# Fitting a nanobody to a bacterial PIN-family toxin

A tryptophan sits on a loop of this target, offering its broad aromatic ring to a binding partner. It belongs to a bacterial PIN-family protein, the putative toxin component of a toxin-antitoxin system. The binder is a nanobody of 126 residues.

Target sequence: MKENIVFDTNVLISGYLWKGKPRQAIHLVRSGKFSLLYCIDSMDELVRVLSAKFQLDAFEIYRVVLDIKSIGKKITISSKEYPINDDYTDNLFINLALDGNAKIIVSGDSHLFKLGEFKGIEILTVNGFLRRFS

Starting nanobody: EVQLVESGGGLVQPGGSLRLSCAASGRDINLKVMAWYRQAPGKGRELVAGILIQGDTKYADSVKGRFTISRDNAKNTLYLQMNSLRPEDTAVYYCAANKRLKPFMFEGDDGGLDYWGQGTLVTVSS

Modelled complex:
């Protein structure tokens, strides 16, 4: 069984656009040890940032979406935890991990990382993730 | 069509500095990503630094803190300020660019970048 894992939007953006540790993390997921969780809202957030901020065209965004679907697992969110005030996106990743039974969220520099842990879900940096599982 | 022309290479002593320039010219110059690569004798081409049109930058670990990438969008020019140079920085430095961002950029020797300059030689020697 693959272990379920969550990457935040910035980790995914960095991994798809730059060579570096976030990309190594995506490749570690692709190696088959993990299943990358996503939901409708987390995918919509990713697509919005790729389109608006980085101006990828529709074909290139579709390539990213297909890659995530090929290495990941879609979760329907039902949890409504709000441990982080006024940050819908960070709370989205908490609820994705809860509903998808992931024990790890990989995050860069966000309110998520300052939280450290929530209900048995551990928040790791990309470097921390790679050190533990590479 | 986009043409990239590097300049500013030369011979410098260890600890010295150089500033490389790359002038972009051509039709419809809206380069979303520009980068410096280098290739030392007998080695593969490697990314030195990249910069996106909105200003985000990335550096190879070997050059962090010593090199600074920048761009002047009004002049369509890319720069690399190289300080505290070492013999291992000796290489041909290439300017590269693309009109669009793509997934999995910077992989391999061409990094998924469509436009390349001819290179400028930097030699760091006593």
């Amino acid at each position: 069984m693959k272990e379920n894992i969550v990457f935040d939007t910035n980790v995914l953006i960095s991994g798809y656009l730059w060579k570096g540790k976030p990309r190594q993390a995506i490749h570690l997921v692709r190696s088959g040890k993990f299943s990358l969780l996503y939901c409708i809202d987390s995918m919509d957030e990713l697509v919005r940032v790729l389109s608006a901020k980085f101006q990828l065209d529709a074909f290139e965004i579709y390539r990213v979406v297909l890659d995530i679907k090929s290495i990941g697992k879609k979760i329907t969110i039902s949890s409504k935890e709000y441990p982080i005030n006024d940050d819908y996106t960070d709370n989205l990743f908490i609820n994705l991990a809860l509903d998808g039974n992931a024990k790890i969220i990989v995050s860069g520099d966000s309110h998520l990382f300052k939280l450290g842990e929530f209900k048995g879900i551990e928040i790791l940096t990309v470097n921390g993730f790679l050190r533990r599982f590479s | 069509e986009v043409q990239l022309v590097e300049s500013g290479g030369g011979l410098v002593q260890p600890g010295g500095s150089l500033r490389l320039s790359c002038a972009a010219s051509g039709r419809d110059i809206n380069l979303k990503v520009m980068a410096w690569y280098r290739q030392a004798p007998g080695k593969g081409r490697e990314l030195v630094a990249g910069i996106l049109i909105q200003g985000d930058t990335k550096y190879a670990d070997s050059v962090k803190g010593r090199f600074t990438i920048s761009r002047d969008n009004a002049k369509n020019t890319l720069y690399l300020q190289m300080n505290s140079l070492r013999p291992e920085d000796t290489a041909v430095y290439y300017c590269a660019a693309n009109k669009r961002l793509k997934p999995f950029m910077f992989e391999g020797d061409d990094g998924g970048l469509d436009y390349w300059g001819q290179g400028t030689l930097v030699t760091v020697s006593s």

All structures and binding effects here are computed by a model, not measured. Numbering runs sequentially along each chain and follows no antibody scheme.

The tryptophan is the target's W18, and in the starting complex the binder's L52 and K58 (CDR2) and F106 (CDR3) lie against it. Elsewhere, CDR3 makes hydrophobic contacts, backbone hydrogen bonds, and salt bridges to the target's R23 and D57. Each trial mutates the best design so far, called the template, and is compared with it.

## Trial 1: D56R/L101G

The D56R/L101G variant is one to drop: it is predicted to bind far worse. In the template, L101 of CDR3 rests on the target's F54 and L56, while D56 of CDR2 only grazes the target's W18, K53 and F54. The variant cannot be placed reliably. Glycine removes a hydrophobic side chain and may loosen the loop, but the charge reversal could also contribute.

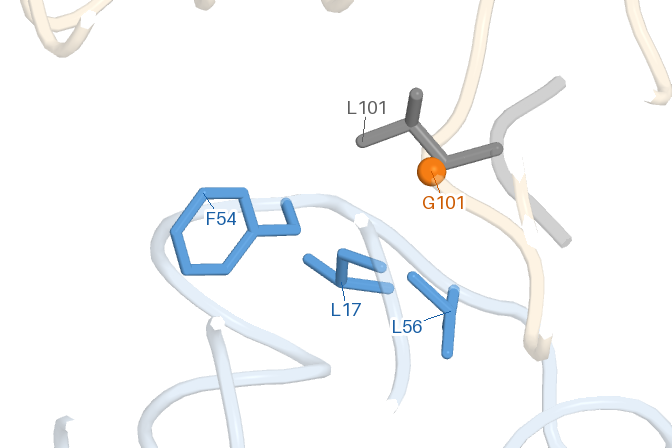
L101G, with the old side chain in gray, the new residue in orange and the target's L17, F54 and L56 in blue. Here and below, any dashes link polar atoms that lie close in one sampled model; the discussion ignores those that don't recur across predictions.

## Trial 2: K58N/K102R

Introduce K58N/K102R and what you get is an improvement in predicted binding. In CDR2, asparagine keeps the contact that lysine makes with the target's W18. In CDR3, K102 only brushes the target's Y16, L17 and E60, whereas arginine settles against E60. Its broad, positive tip plausibly suits that acidic helix residue, though neither mutation is tested alone. Both enter the template.

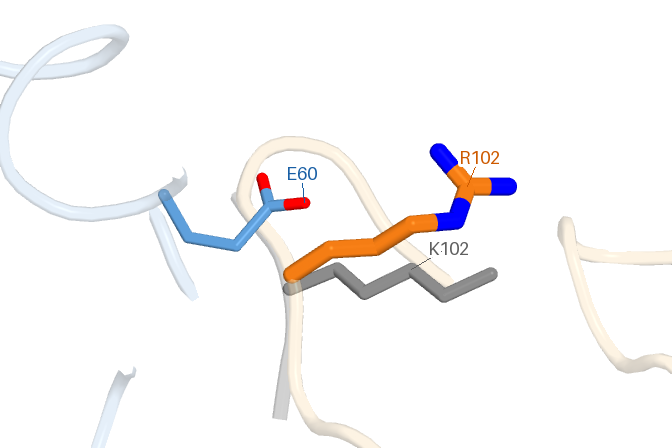
K102R beside the target's E60.

## Trial 3: G50W

Carrying G50W, the binder forms a modelled interaction that is much weaker than the template's. G50 in CDR2 hardly reaches the target's W18. Tryptophan contacts both W18 and the target's F54, but the pose shifts: the binder's L52 and N58 leave W18, and its Q54 leaves F54.

CDR3 gains a salt bridge from R102 to the target's E60, plus contacts from P103 to the target's L17 and L56, yet these do not compensate. The bulky ring probably wedges CDR2 away from its seat.

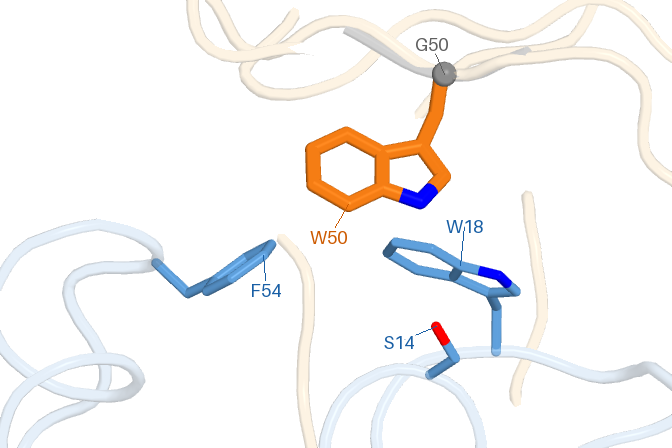
G50W near the target's S14, W18 and F54, with the old binder laid onto the new pose.

## Trial 4: M105E

The M105E variant's predicted affinity falls sharply. M105 in CDR3 hydrogen-bonds to the target's R23 through its backbone. Glutamate might look like a natural partner for that arginine, but no dependable pose emerges. Perhaps the side chain's surroundings suit a nonpolar group better than a charge.

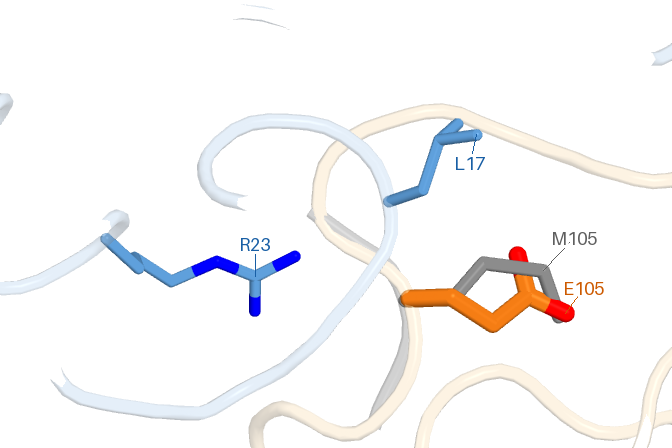
M105E with the target's L17 and R23.

## Trial 5: F106L

F106L is worth a look, because it severely impairs predicted binding. Leucine at this CDR3 position still lies against the target's W18, as phenylalanine does, so no lost partner explains the result. A likely reason is that a flat ring fits against tryptophan better than a smaller, branched side chain can.

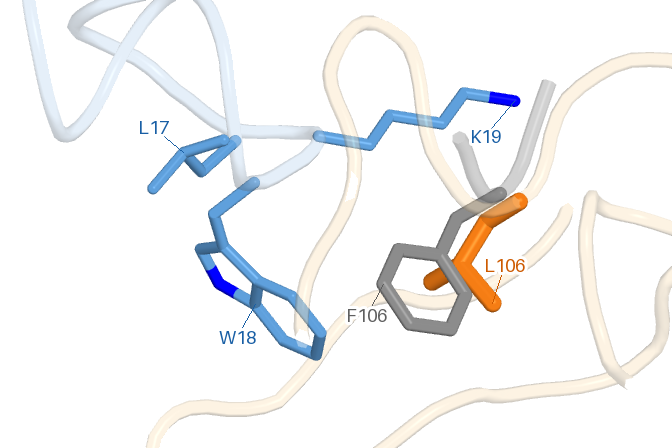
F106L beside the target's L17, W18 and K19.

## Trial 6: F106I

F106I, within the binder's CDR3, strongly disfavors binding in the model. The template's phenylalanine leans on the target's W18, while the isoleucine variant has no trustworthy placement. Taken with the leucine result, this suggests that hydrophobicity alone is not enough here.

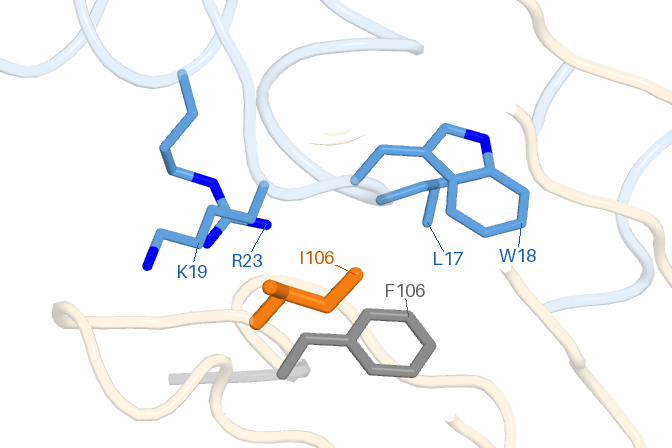
F106I with the target's L17, W18, K19 and R23.

## Trial 7: E107D

The E107D variant is a keeper: it is predicted to bind better. Both glutamate and aspartate at this CDR3 position lie against the target's R23 and form a salt bridge with it. Aspartate is one methylene shorter and may give up less freedom to hold that pairing, although the contacts themselves show no difference. D107 joins the template.

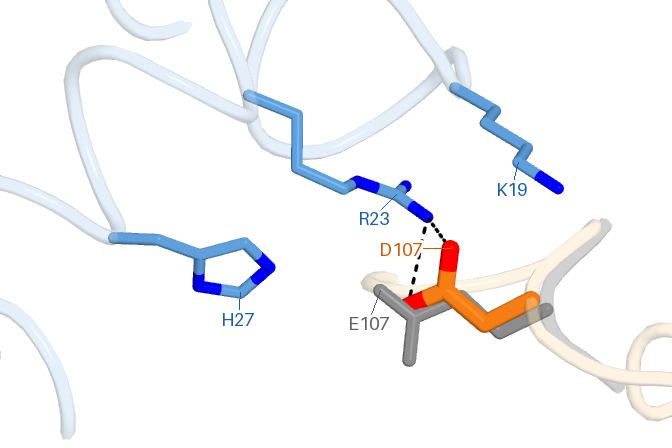
E107D among the target's K19, R23 and H27.

## Trial 8: N58D/F106I

Introduce N58D/F106I and you get a steep decline in predicted binding. The binder's N58 and F106 both touch the target's W18 in the template, and the variant's pose is too uncertain to read. F106I is already very damaging alone, so this says little about N58D, except that it provides no rescue.

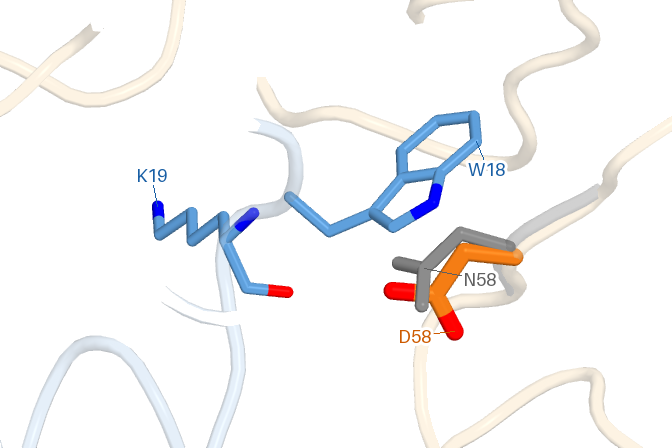
N58D near the target's W18 and K19, with the variant laid onto the earlier design's pose.

## Trial 9: R100K/L101I

With R100K/L101I, the binder is expected to hold the target more tightly than the template does. These CDR3 residues keep their partners: lysine takes over the salt bridge to the target's D57, and isoleucine sits on the target's L17 and L56, as leucine does in the current template. Since charge and hydrophobicity are conserved, the gain may come from a finer match of shape. Both mutations are carried forward.

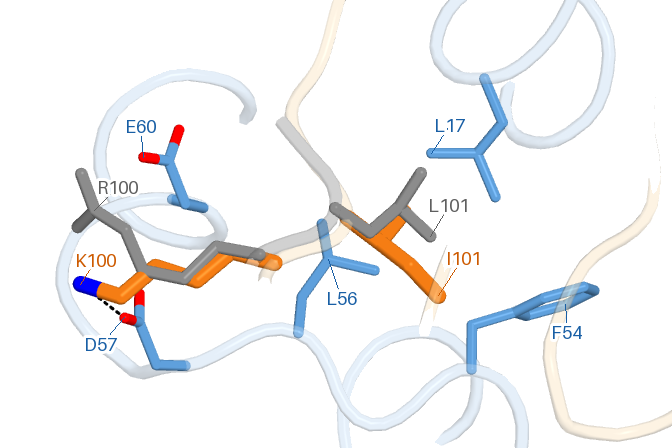
R100K/L101I with the target's L17, F54, L56, D57 and E60.

## Trial 10: K100R/P103I

The K100R/P103I variant's computed affinity decreases greatly. In the template, K100 pairs with the target's D57, and P103 nestles among the target's helical Y16, E60, R63 and V64. The variant finds no convincing pose. Earlier templates tolerate R100, so suspicion falls on losing proline, whose compact ring may both fill this spot and fix the bend of CDR3.

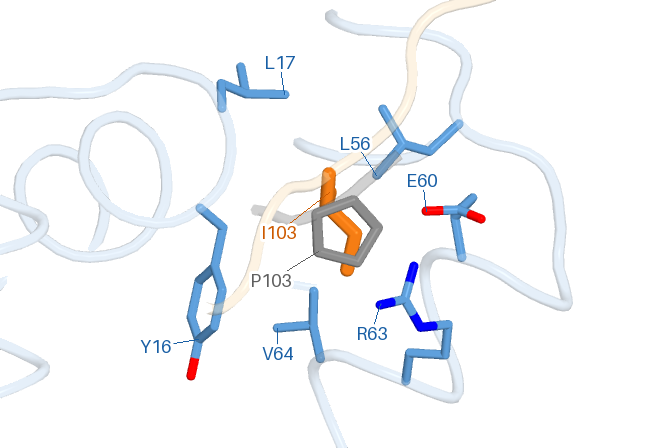
P103I among the target's Y16, L17, L56, E60, R63 and V64.

## Trial 11: K100R/M105G

K100R/M105G deserves a look, because it greatly weakens modelled binding. Glycine preserves the backbone hydrogen bond from position 105 to the target's R23. However, the salt bridge at binder position 100 moves from the target's D57 to its E60, and the binder's R102 loses its own bridge to E60. This reshuffling, a floppier loop with glycine, or both could be responsible.

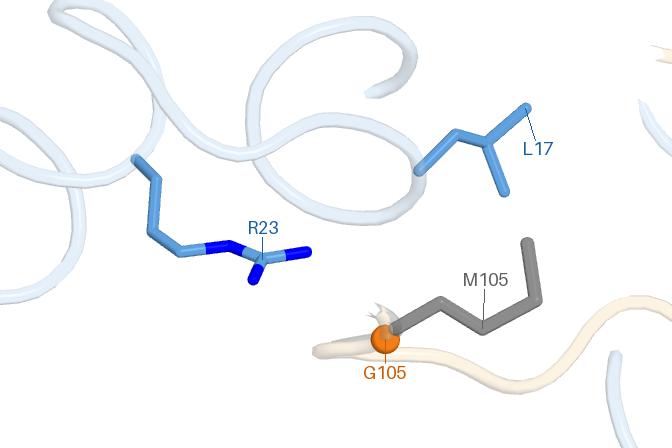
M105G with the target's L17 and R23.

## Trial 12: F106Q

Placing F106Q in the binding loop heavily disfavors predicted binding. The ring that meets the target's W18 gives way to a flexible, polar amide, and the model cannot settle on a complex. Like leucine and isoleucine, glutamine seems unable to stand in for an aromatic surface.

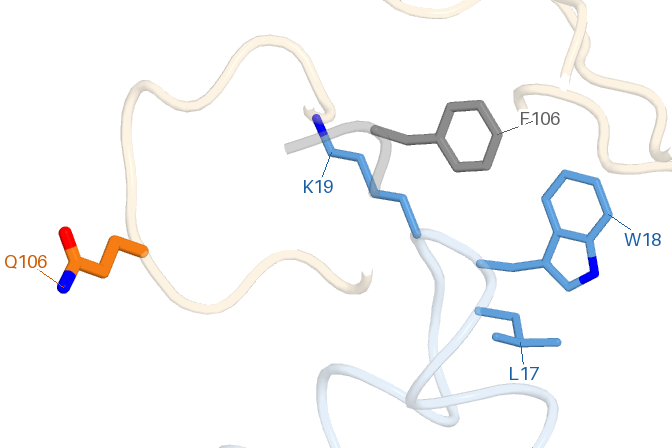
F106Q near the target's L17, W18 and K19, with the variant laid onto the earlier design's pose.

## Trial 13: Q54S/F104G

The Q54S/F104G variant is set aside: it is predicted to bind worse. F104 in CDR3 lies against the target's Y16, H27 and D67 and shares a backbone-to-backbone hydrogen bond with Y16. Glycine merely skims the target's Y16 and R23. In CDR2, serine keeps glutamine's contact with the target's F54 and adds the neighboring K53.

Elsewhere, the binder's K32 and P103 gain contacts with the target's Q55 and L56, respectively, and the binder's D56 forms a salt bridge to K53. Meanwhile, P103 and D107 lose their packing against the target's R63 and R23, respectively. The missing ring probably outweighs the gains, though the two mutations are not separated.

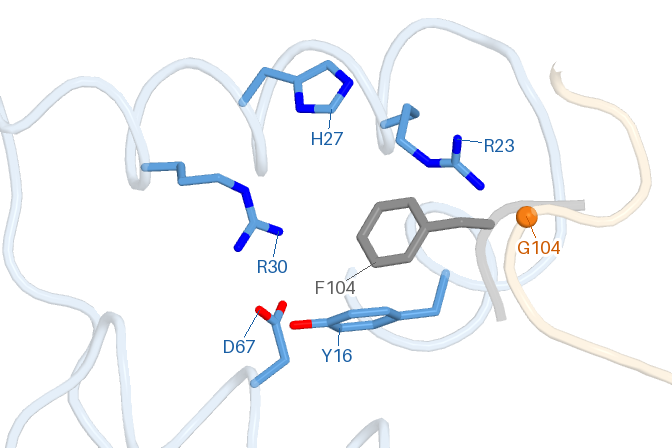
F104G with the target's Y16, R23, H27, R30 and D67.

## Trial 14: M105S

Introduce M105S and the result is a decline in expected binding. The backbone hydrogen bond to the target's R23 survives, so that contact does not explain the loss. Variants with glutamate, glycine and serine here all fall behind, suggesting that methionine's long, nonpolar side chain helps support the loop or the interface.

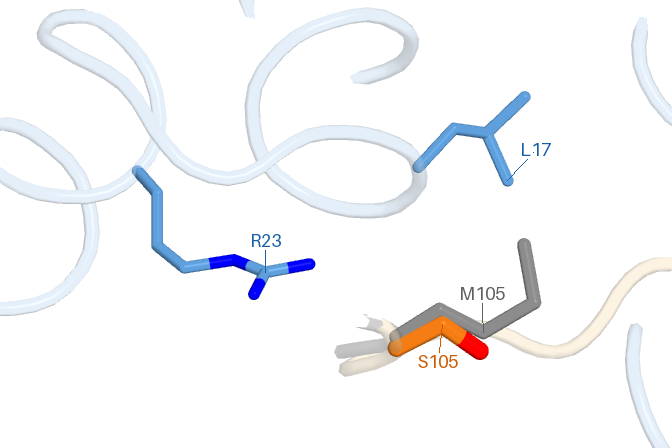
M105S beside the target's L17 and R23.

## Trial 15: D107K

Carrying D107K, the binder makes a far weaker predicted interaction than the template. Aspartate rests against the target's R23 in a salt bridge, whereas lysine scarcely makes contact with it. The simplest reading is electrostatic: an attractive pair becomes two positive charges that repel.

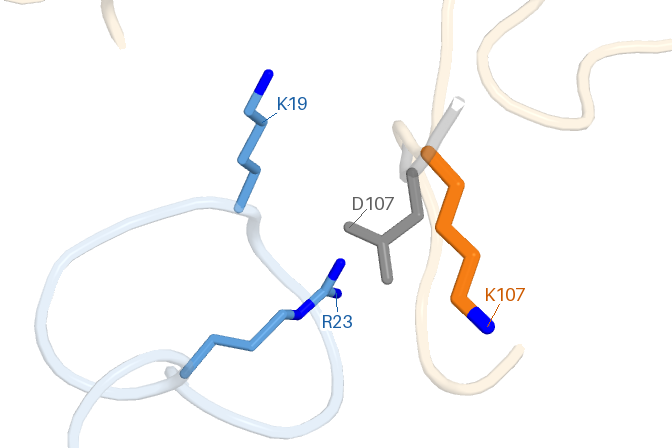
D107K near the target's K19 and R23.

## Trial 16: I101L

The I101L variant's modelled affinity decreases. Both isomers contact the target's L17 and L56, so the difference presumably lies in shape. Isoleucine branches closer to the backbone, which may steady the loop or fit the patch more closely. This reversal isolates half of trial 9 and shows that I101 helps in the model, while leaving the value of R100K open.

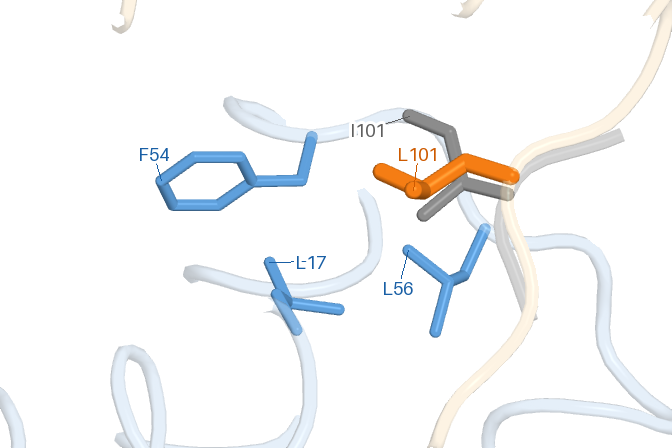
I101L with the target's L17, F54 and L56.

## Trial 17: I51L/F106G

I51L/F106G merits a look, because it badly impairs computed binding. In the template, I51 of CDR2 has only a glancing contact with the target's W18, while F106 lies against it. The variant yields no reliable pose. Given the other results at position 106, removing the ring is the likelier cause, though I51L is not tested alone.

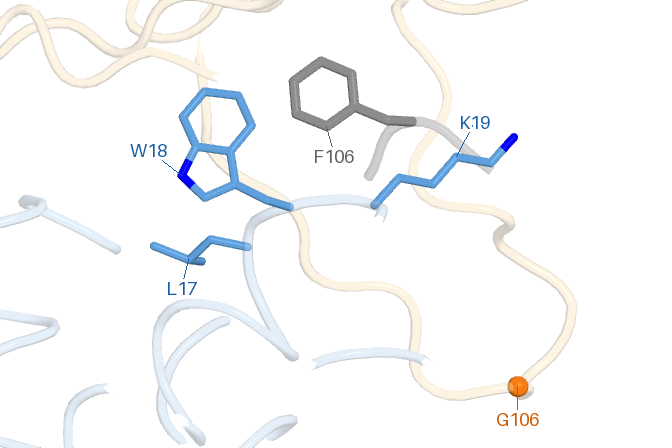
F106G near the target's L17, W18 and K19, with the variant laid onto the earlier design's pose.

## What this target wants from a binder

The best design in the series is the template from trial 9, which differs from the start by K58N/R100K/L101I/K102R/E107D. It is predicted to bind far better than the starting nanobody, and its interface is modelled with confidence.

Final nanobody: EVQLVESGGGLVQPGGSLRLSCAASGRDINLKVMAWYRQAPGKGRELVAGILIQGDTNYADSVKGRFTISRDNAKNTLYLQMNSLRPEDTAVYYCAANKKIRPFMFDGDDGGLDYWGQGTLVTVSS

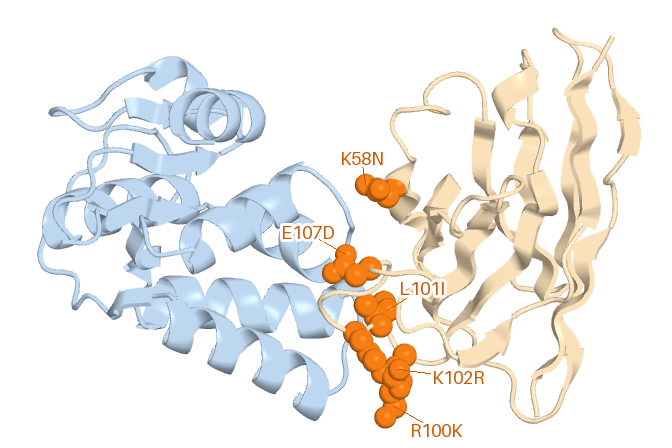
The final complex, with the target in pale blue, the binder in pale orange and the side chains that differ from the start as orange spheres.

The predictions favor an interface carried by binder residues 100 to 107 of CDR3, with a hydrophobic middle of quite specific shape. The clearest preference is for phenylalanine at 106, against the target's W18. Isoleucine beats leucine at 101, on the target's L17 and L56, and methionine is preferred at 105, even though its hydrogen bond uses only the backbone. P103 and F104, which both meet the target's Y16, also look worth keeping, although that evidence comes from paired mutations.

Around those residues, the predictions favor complementary charges. Binder position 107 does best with a short acid facing the target's R23. Positive side chains at 100 and 102, lysine and arginine in the best design, pair with the target's D57 and E60. CDR2 adds support, with L52 and N58 on the target's W18, and L52, Q54 and D56 on the target's F54.

The changes to avoid, according to the model, are a bulky ring in place of the binder's G50, a positive charge at 107, a small or acidic residue at 105, and any of the nonaromatic replacements tried at 106. Even swaps that keep the same partners can move predicted binding in either direction, so side-chain length and branching deserve as much attention as charge and hydrophobicity.